Side-chain changes in a minibinder against a Bacillaceae Panacea domain

The surface covered by this 64-residue minibinder was a largely helical face of a Panacea domain-containing protein from Bacillaceae, with a hydrophobic middle and an acidic rim. Nothing described here was made or assayed, and all structures and binding effects are computed predictions.

Target sequence: MDVRRIALYFLWKSQLGGNYYITHLKLQKLVYYAQAWSLALRGRRLFRNELEAWLHGPVSRDLYREYRDYGSNIIEPVLELNFRFDRDDIEILEGVWELYGSYDGKYLETLTHKEDPWIIAWKKGMNSYIDVNDMKNYYGEKMLQGAN

Starting binder: MRLREGDRSPVTLAMIAIFRLARINPAIARELLRVARGDDSASRRRLRRLIRRALRRFFRRRDR

Predicted complex (target, then binder):
């Protein structure tokens, strides 16, 4: 699936208003966590687009081109979707919205900075690809190992 | 606020439970994750039981 369809889902959910408003930064993190949970629970990508480690966390470059002109402004909600999601995909998207939808982008950025997939890619150089195997390993296993 | 468990899939509820339990009880969070990946009837039955325990202890209820 194209990451831009995933973004439209979250912008459609943002009609709820209040803390559910979406900036470009928040949108990037929501789609990142949608991919992360798909890899953790199903072992497969939700979308085919690559993710890169930028200064402010994971980014889809395709999504950046779409929404860069908003800067830090709120992106207007989407009022209806002209396509449908598979039931298995909707379960993931609804879960991501429940977990992250009311947080601002800065908080979500802070979460991604503490997690191995971004850290590993960032150490290779800025804008390096985030390896989906690192995401699968981290969110599917390592994050839940309990402590050190 | 959010709708109750009857409107959400078991997978969605498992995600919420795993997220909340990751720091508090990582053993239960790992078990929920493994059961959510499974597709047999024993895994489904265990998932429902673990979700009910997690939701009762660690998630907000409707206001009282």
């Amino acid at each position: 699936m194209d990451v831009r369809r995933i973004a439209l889902y979250f912008l459609w959910k943002s009609q709820l208003g209040g803390n559910y408003y979406i900036t470009h930064l928040k949108l990037q993190k929501l789609v990142y966590y949608a991919q992360a949970w798909s890899l953790a629970l199903r072992g497969r990508r939700l979308f085919r687009n690559e993710l890169e480690a930028w200064l402010h966390g994971p980014v889809s470059r395709d999504l950046y081109r779409e929404y860069r002109d908003y800067g830090s402004n709120i992106i207007e909600p989407v009022l209806e979707l002209n396509f449908r999601f598979d039931r298995d995909d909707i379960e993931i998207l609804e879960g991501v919205w429940e977990l992250y939808g009311s947080y601002d982008g800065k908080y979500l950025e802070t979460l991604t900075h503490k997690e191995d997939p971004w850290i590993i890619a960032w150490k290779k150089g800025m804008n390096s690809y985030i390896d989906v195997n690192d995401m699968k390993n981290y969110y599917g296993e390592k994050m839940l190992q309990g402590a050190n | 606020m959010r709708l109750r468990e009857g409107d959400r899939s078991p997978v969605t509820l498992a995600m919420i439970a795993i997220f909340r339990l990751a720091r508090i009880n990582p053993a239960i969070a790992r078990e929920l994750l493994r059961v959510a990946r499974g597709d047999d009837s024993a895994s489904r039955r265990r998932l429902r039981r673990l979700i009910r325990r997690a939701l009762r202890r660690f998630f907000r209820r409707r206001d009282r």

Binder helix 1 laid M15, I18 and F19 into a patch formed by target W37, L41, I92, G95, V96, L99 and L144. Binder R8, S9, V11, T12 and I16 followed the rim of target E91, E94 and E98. From binder helix 2, A29, R30 and L33 met target L144, and R37 hydrogen-bonded to the target backbone at A40 and G140. Each trial altered the best design so far, the incumbent, and was compared with it.

1. V35A ranked better and was carried forward. Neither valine nor alanine at this helix 2 position kept up a contact with the target, and the one difference elsewhere was that binder L33 lost touch with target L41. Alanine generally suits a helix better than β-branched valine, which may have helped, but the contacts did not explain the gain.

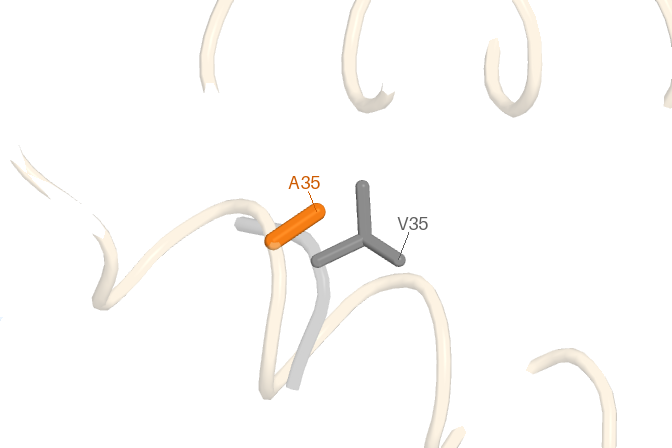
V35A, with no target residue near enough to draw; in the close-ups the old side chain is gray, the new one orange and target residues blue. Dashes in these pictures mark polar contacts in a single prediction; the text goes by what most predictions agree on, which may be fewer bonds.

2. V11F, in helix 1, was predicted to destabilize the complex severely and was dropped. The valine had rested against target E91. The phenyl ring kept that contact and reached target I92, while binder M15 lost I92 and picked up target L99. The ring probably crowded the methionine out of its seat, so the added hydrophobic surface came at a neighbor's expense.

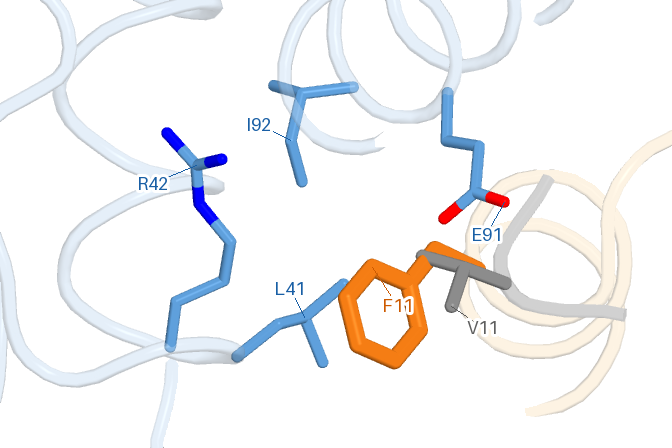
V11F beside target L41, R42, E91 and I92.

3. R37S was computed to be unfavorable, and the arginine stayed. From helix 2, it had lain against target L41 and hydrogen-bonded to the backbone of A40. Serine found a backbone hydrogen bond of its own, to L41, but did not pack against that leucine, although binder L33 regained contact with it. This suggested that the length of the side chain mattered as well as its ability to form a hydrogen bond.

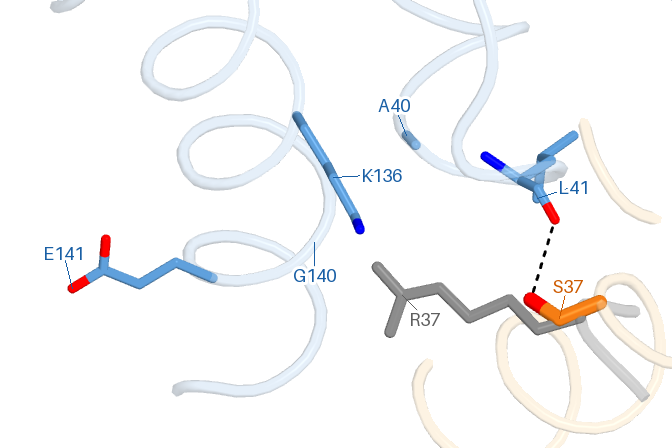
R37S with target A40, L41, K136, G140 and E141.

4. R8Y, I16V, R23G and L33F, made together, ranked far worse and were discarded. In the incumbent, binder R8 had formed a salt bridge with target E98, I16 had touched E98 and L99, R23 had grazed A147, and L33 had sat against G140. The variant could not be placed reliably on the target, so there were no new contacts to read, and no single change could be blamed.

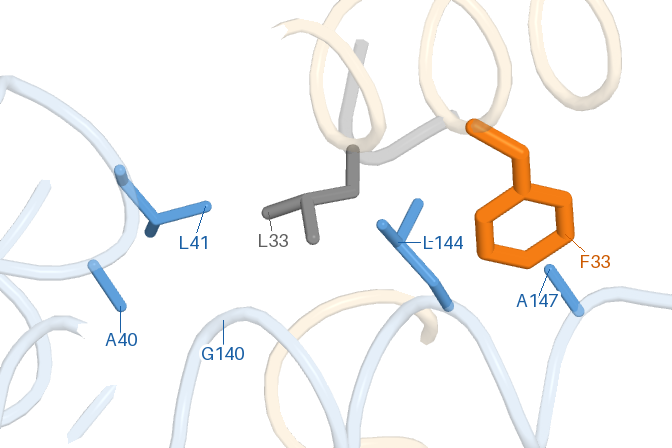
L33F, one of the four changes, with target A40, L41, G140, L144 and A147.

5. R23G on its own ranked worse and was not kept. The faint contact between this helix 1 arginine and target A147 disappeared, and binder L33 again met target L41. So little interface was lost that the cost may have come from putting a flexible glycine into a helix. The penalty was smaller than in trial 4, implying that the other changes had contributed there.

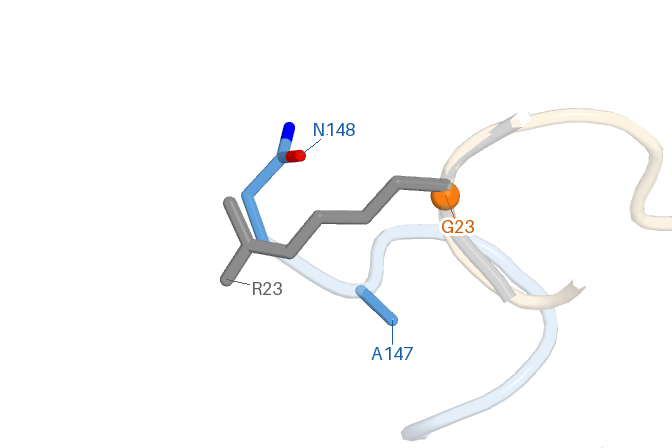
R23G near target A147 and N148.

6. R8H was predicted to stabilize the complex and became part of the incumbent. In the loop before helix 1, the arginine's salt bridge to target E98 gave way to a histidine lying against the same glutamate. Exposed salt bridges often yield little once desolvation and side-chain ordering are paid for, and a compact ring may have covered this spot more cheaply.

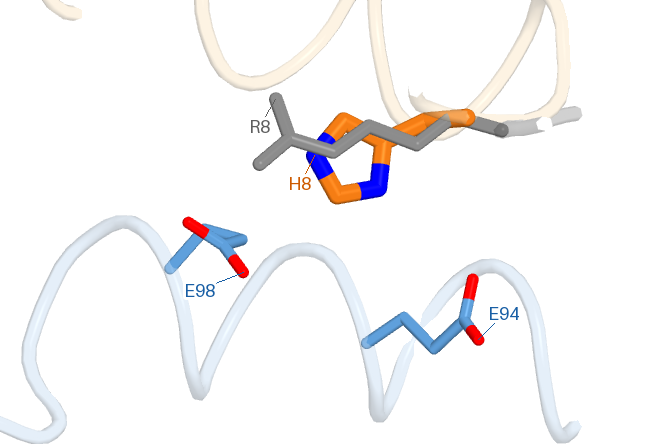
R8H next to target E94 and E98.

7. L33E was computed to be strongly unfavorable and was rejected. The leucine on helix 2 had fitted against target G140, where the absence of a side chain leaves backbone open to a close nonpolar contact. With glutamate, the model gave no dependable binding mode. A carboxylate would probably have been costly to bury here, between target L41 and L144 and near the acidic E141.

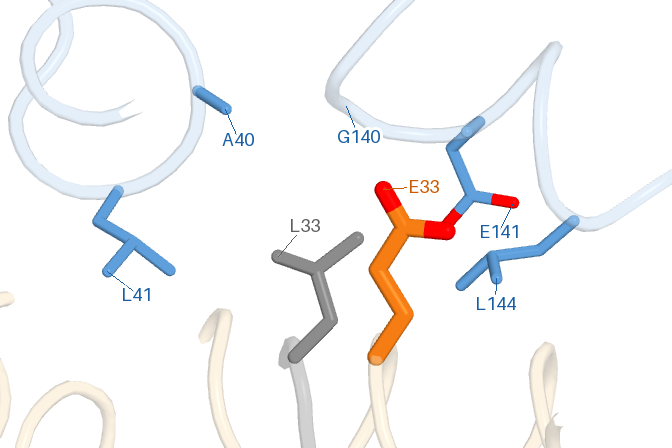
L33E, with the variant laid onto the earlier design's pose, among target A40, L41, G140, E141 and L144.

8. With I16D the design ranked far worse, so the isoleucine remained. It had reached from helix 1 to target E98 and L99, whereas aspartate only brushed L99. Binder S9 also lost its hydrogen bond to target E91, and T12 its packing against E94. New contacts from binder M1 to E98 and L99 did not make up for this. The likely trouble was a negative charge placed between a leucine and a glutamate, unsettling the binder along the rim.

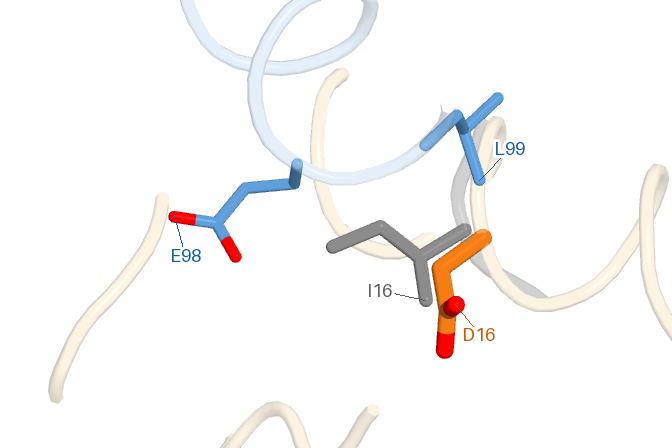
I16D facing target E98 and L99.

9. L33Q brought a large predicted destabilization and was set aside. The leucine's contact with target G140 again gave way to a complex whose arrangement could not be trusted. Since glutamine is neutral, charge alone seemed insufficient to account for trial 7. The simpler inference from both was that this site needed a nonpolar side chain.

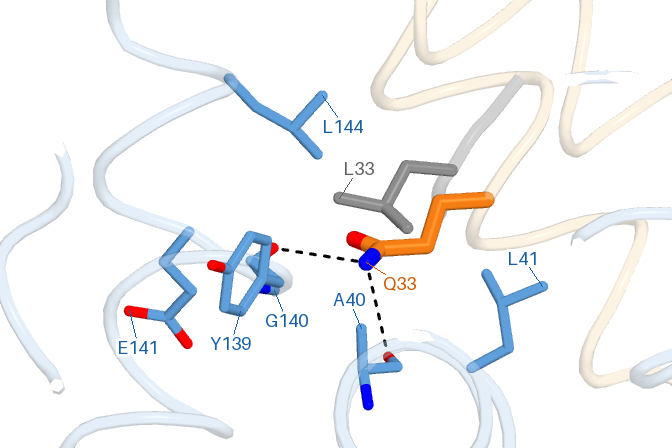
L33Q among target A40, L41, Y139, G140, E141 and L144.

10. For P26M the computed effect was unfavorable, and the proline was retained. At the start of helix 2, it had made only glancing contact with target L144 and A147. Methionine lay more fully against L144 and Q145, but binder A29 lost its contact with L144. Proline suits the first turn of a helix, and it may have held helix 2 in a position worth more than the methionine's extra reach.

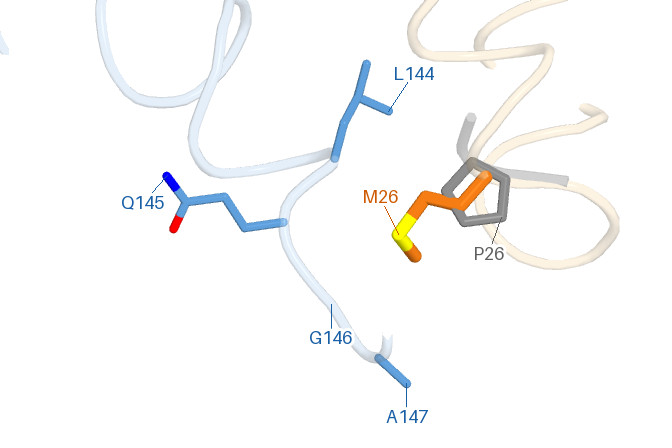
P26M with target L144, Q145, G146 and A147.

11. D39R left the ranking essentially unchanged and was not adopted. The aspartate, in the loop after helix 2, had no lasting contact with the target. The arginine came near the target's R44, a like charge, and found no favorable partner. On a loop open to solvent, any repulsion was presumably weak.

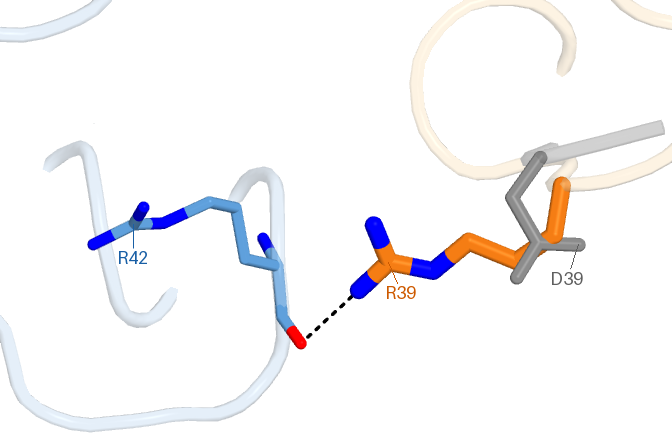
D39R near target R42.

12. The combination of I16V, F19V, R37K and D39R was computed to be favorable, and all four changes entered the incumbent. In helix 1, V16 kept target L99 but gave up E98, and V19 kept L99 while exchanging Y100 for W37. Binder K37 still lay along target L41, now also touched G140, and hydrogen-bonded to the backbone of G140 instead of A40. Binder R39 this time rested against target R42 and formed a salt bridge with D88. Elsewhere, binder T12 gained target G95, while S9 lost its hydrogen bond to E91 and I18 lost W37. The smaller side chains may have let helix 1 settle differently and brought the loop within reach of D88. The credit belonged to the set, however, and D39R alone had made no difference.

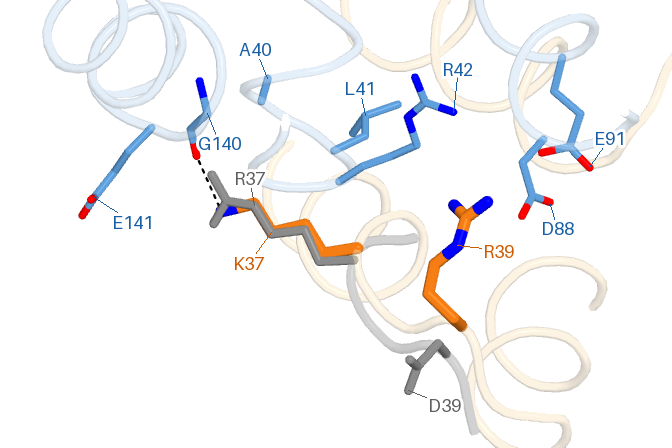
R37K and D39R with target A40, L41, R42, D88, E91, G140 and E141.

13. A22R ranked about level with the incumbent, which stood. The helix 1 alanine had only skimmed target L144 and A147. Arginine stretched to target M143, and binder I18 recovered W37. This edge of the site apparently had room for a long charged side chain but offered it no salt bridge.

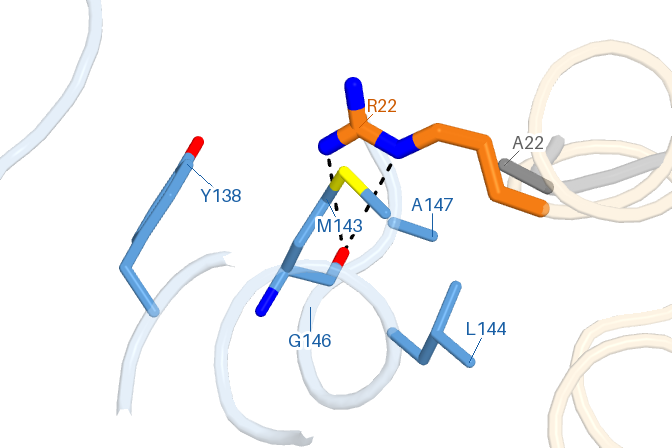
A22R with target Y138, M143, L144, G146 and A147.

14. F59R was predicted to have little effect on the complex and was left out. Neither side chain engaged the target from this position in the binder's C-terminal loop. Binder I18 gained target W37 and S9 lost its packing against E91, distant shifts with no evident link to the change.

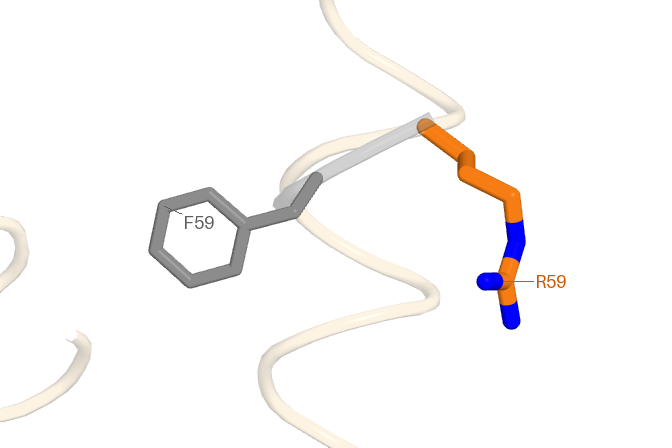
F59R, with no target residue close enough to be drawn.

15. V16I, restoring the original residue, was computed to be roughly neutral, so the valine stayed. Valine had touched target L99, whereas isoleucine leaned toward E98, and binder T12 lost target G95. Either branched hydrophobic residue seemed to serve, unlike the aspartate of trial 8. It also made I16V an unlikely main source of the gain in trial 12.

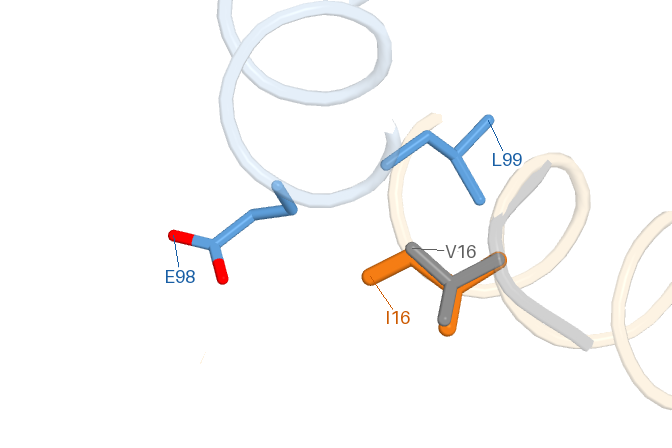
V16I beside target E98 and L99.

16. D63A made no appreciable difference to the ranking and was not taken up. Near the end of the binder's tail, neither residue held a contact with the target, so the lost charge had no partner there to affect.

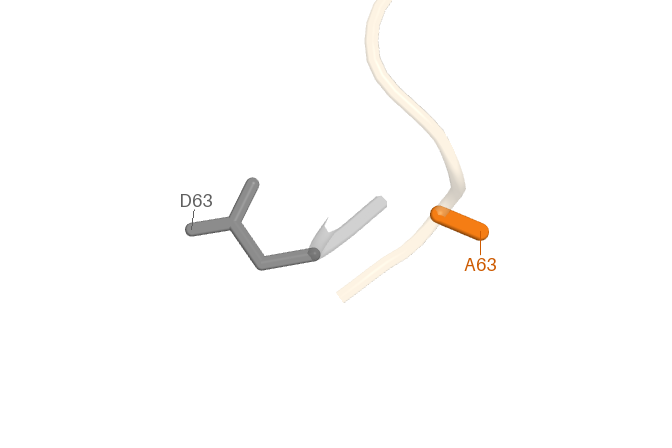
D63A, with the old binder laid onto the new pose and no target residue near enough to draw.

The best design overall was the one from trial 12, carrying R8H, I16V, F19V, V35A, R37K and D39R. It ranked far better than the start, and its interface was predicted with confidence.

Final binder: MRLREGDHSPVTLAMVAIVRLARINPAIARELLRAAKGRDSASRRRLRRLIRRALRRFFRRRDR

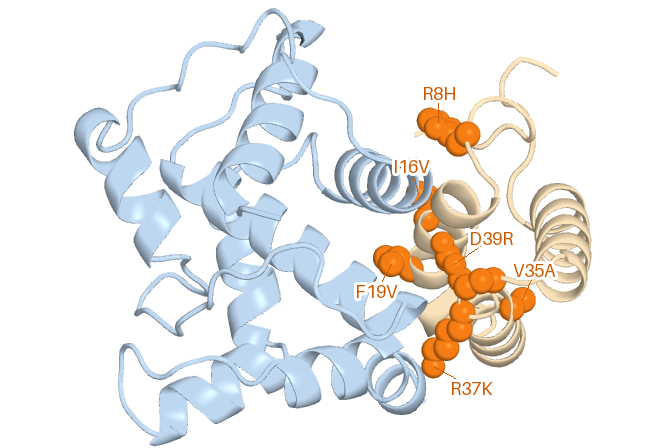
The whole final complex, with the target pale blue, the binder pale orange and side chains that differ from the start as orange spheres.

For this target, the predictions favored a nonpolar center with side chains of moderate size. Binder M15 contacted target W37, L41, I92, G95 and V96, while I18, A29 and R30 gathered on target L144, and T12 hydrogen-bonded to the backbone of E91, although none of these binder positions was varied. Leucine was preferred at binder position 33, against target G140 and L144. Valine or isoleucine suited position 16, beside target L99 and E98, and valine was accommodated at 19. Toward the edges, the models favored valine over phenylalanine at 11, histidine over arginine at 8, and a long basic side chain at 37 that could cover target L41 and reach the backbone. Arginine at 39 paired with target D88 only in company with other changes. Proline at 26 and alanine at 35 were also preferred, perhaps for the binder's own shape. The changes most strongly disfavored were a polar residue at 33, an acid at 16 and a bulky ring at 11, with smaller predicted penalties for glycine at 23, methionine at 26 and serine at 37.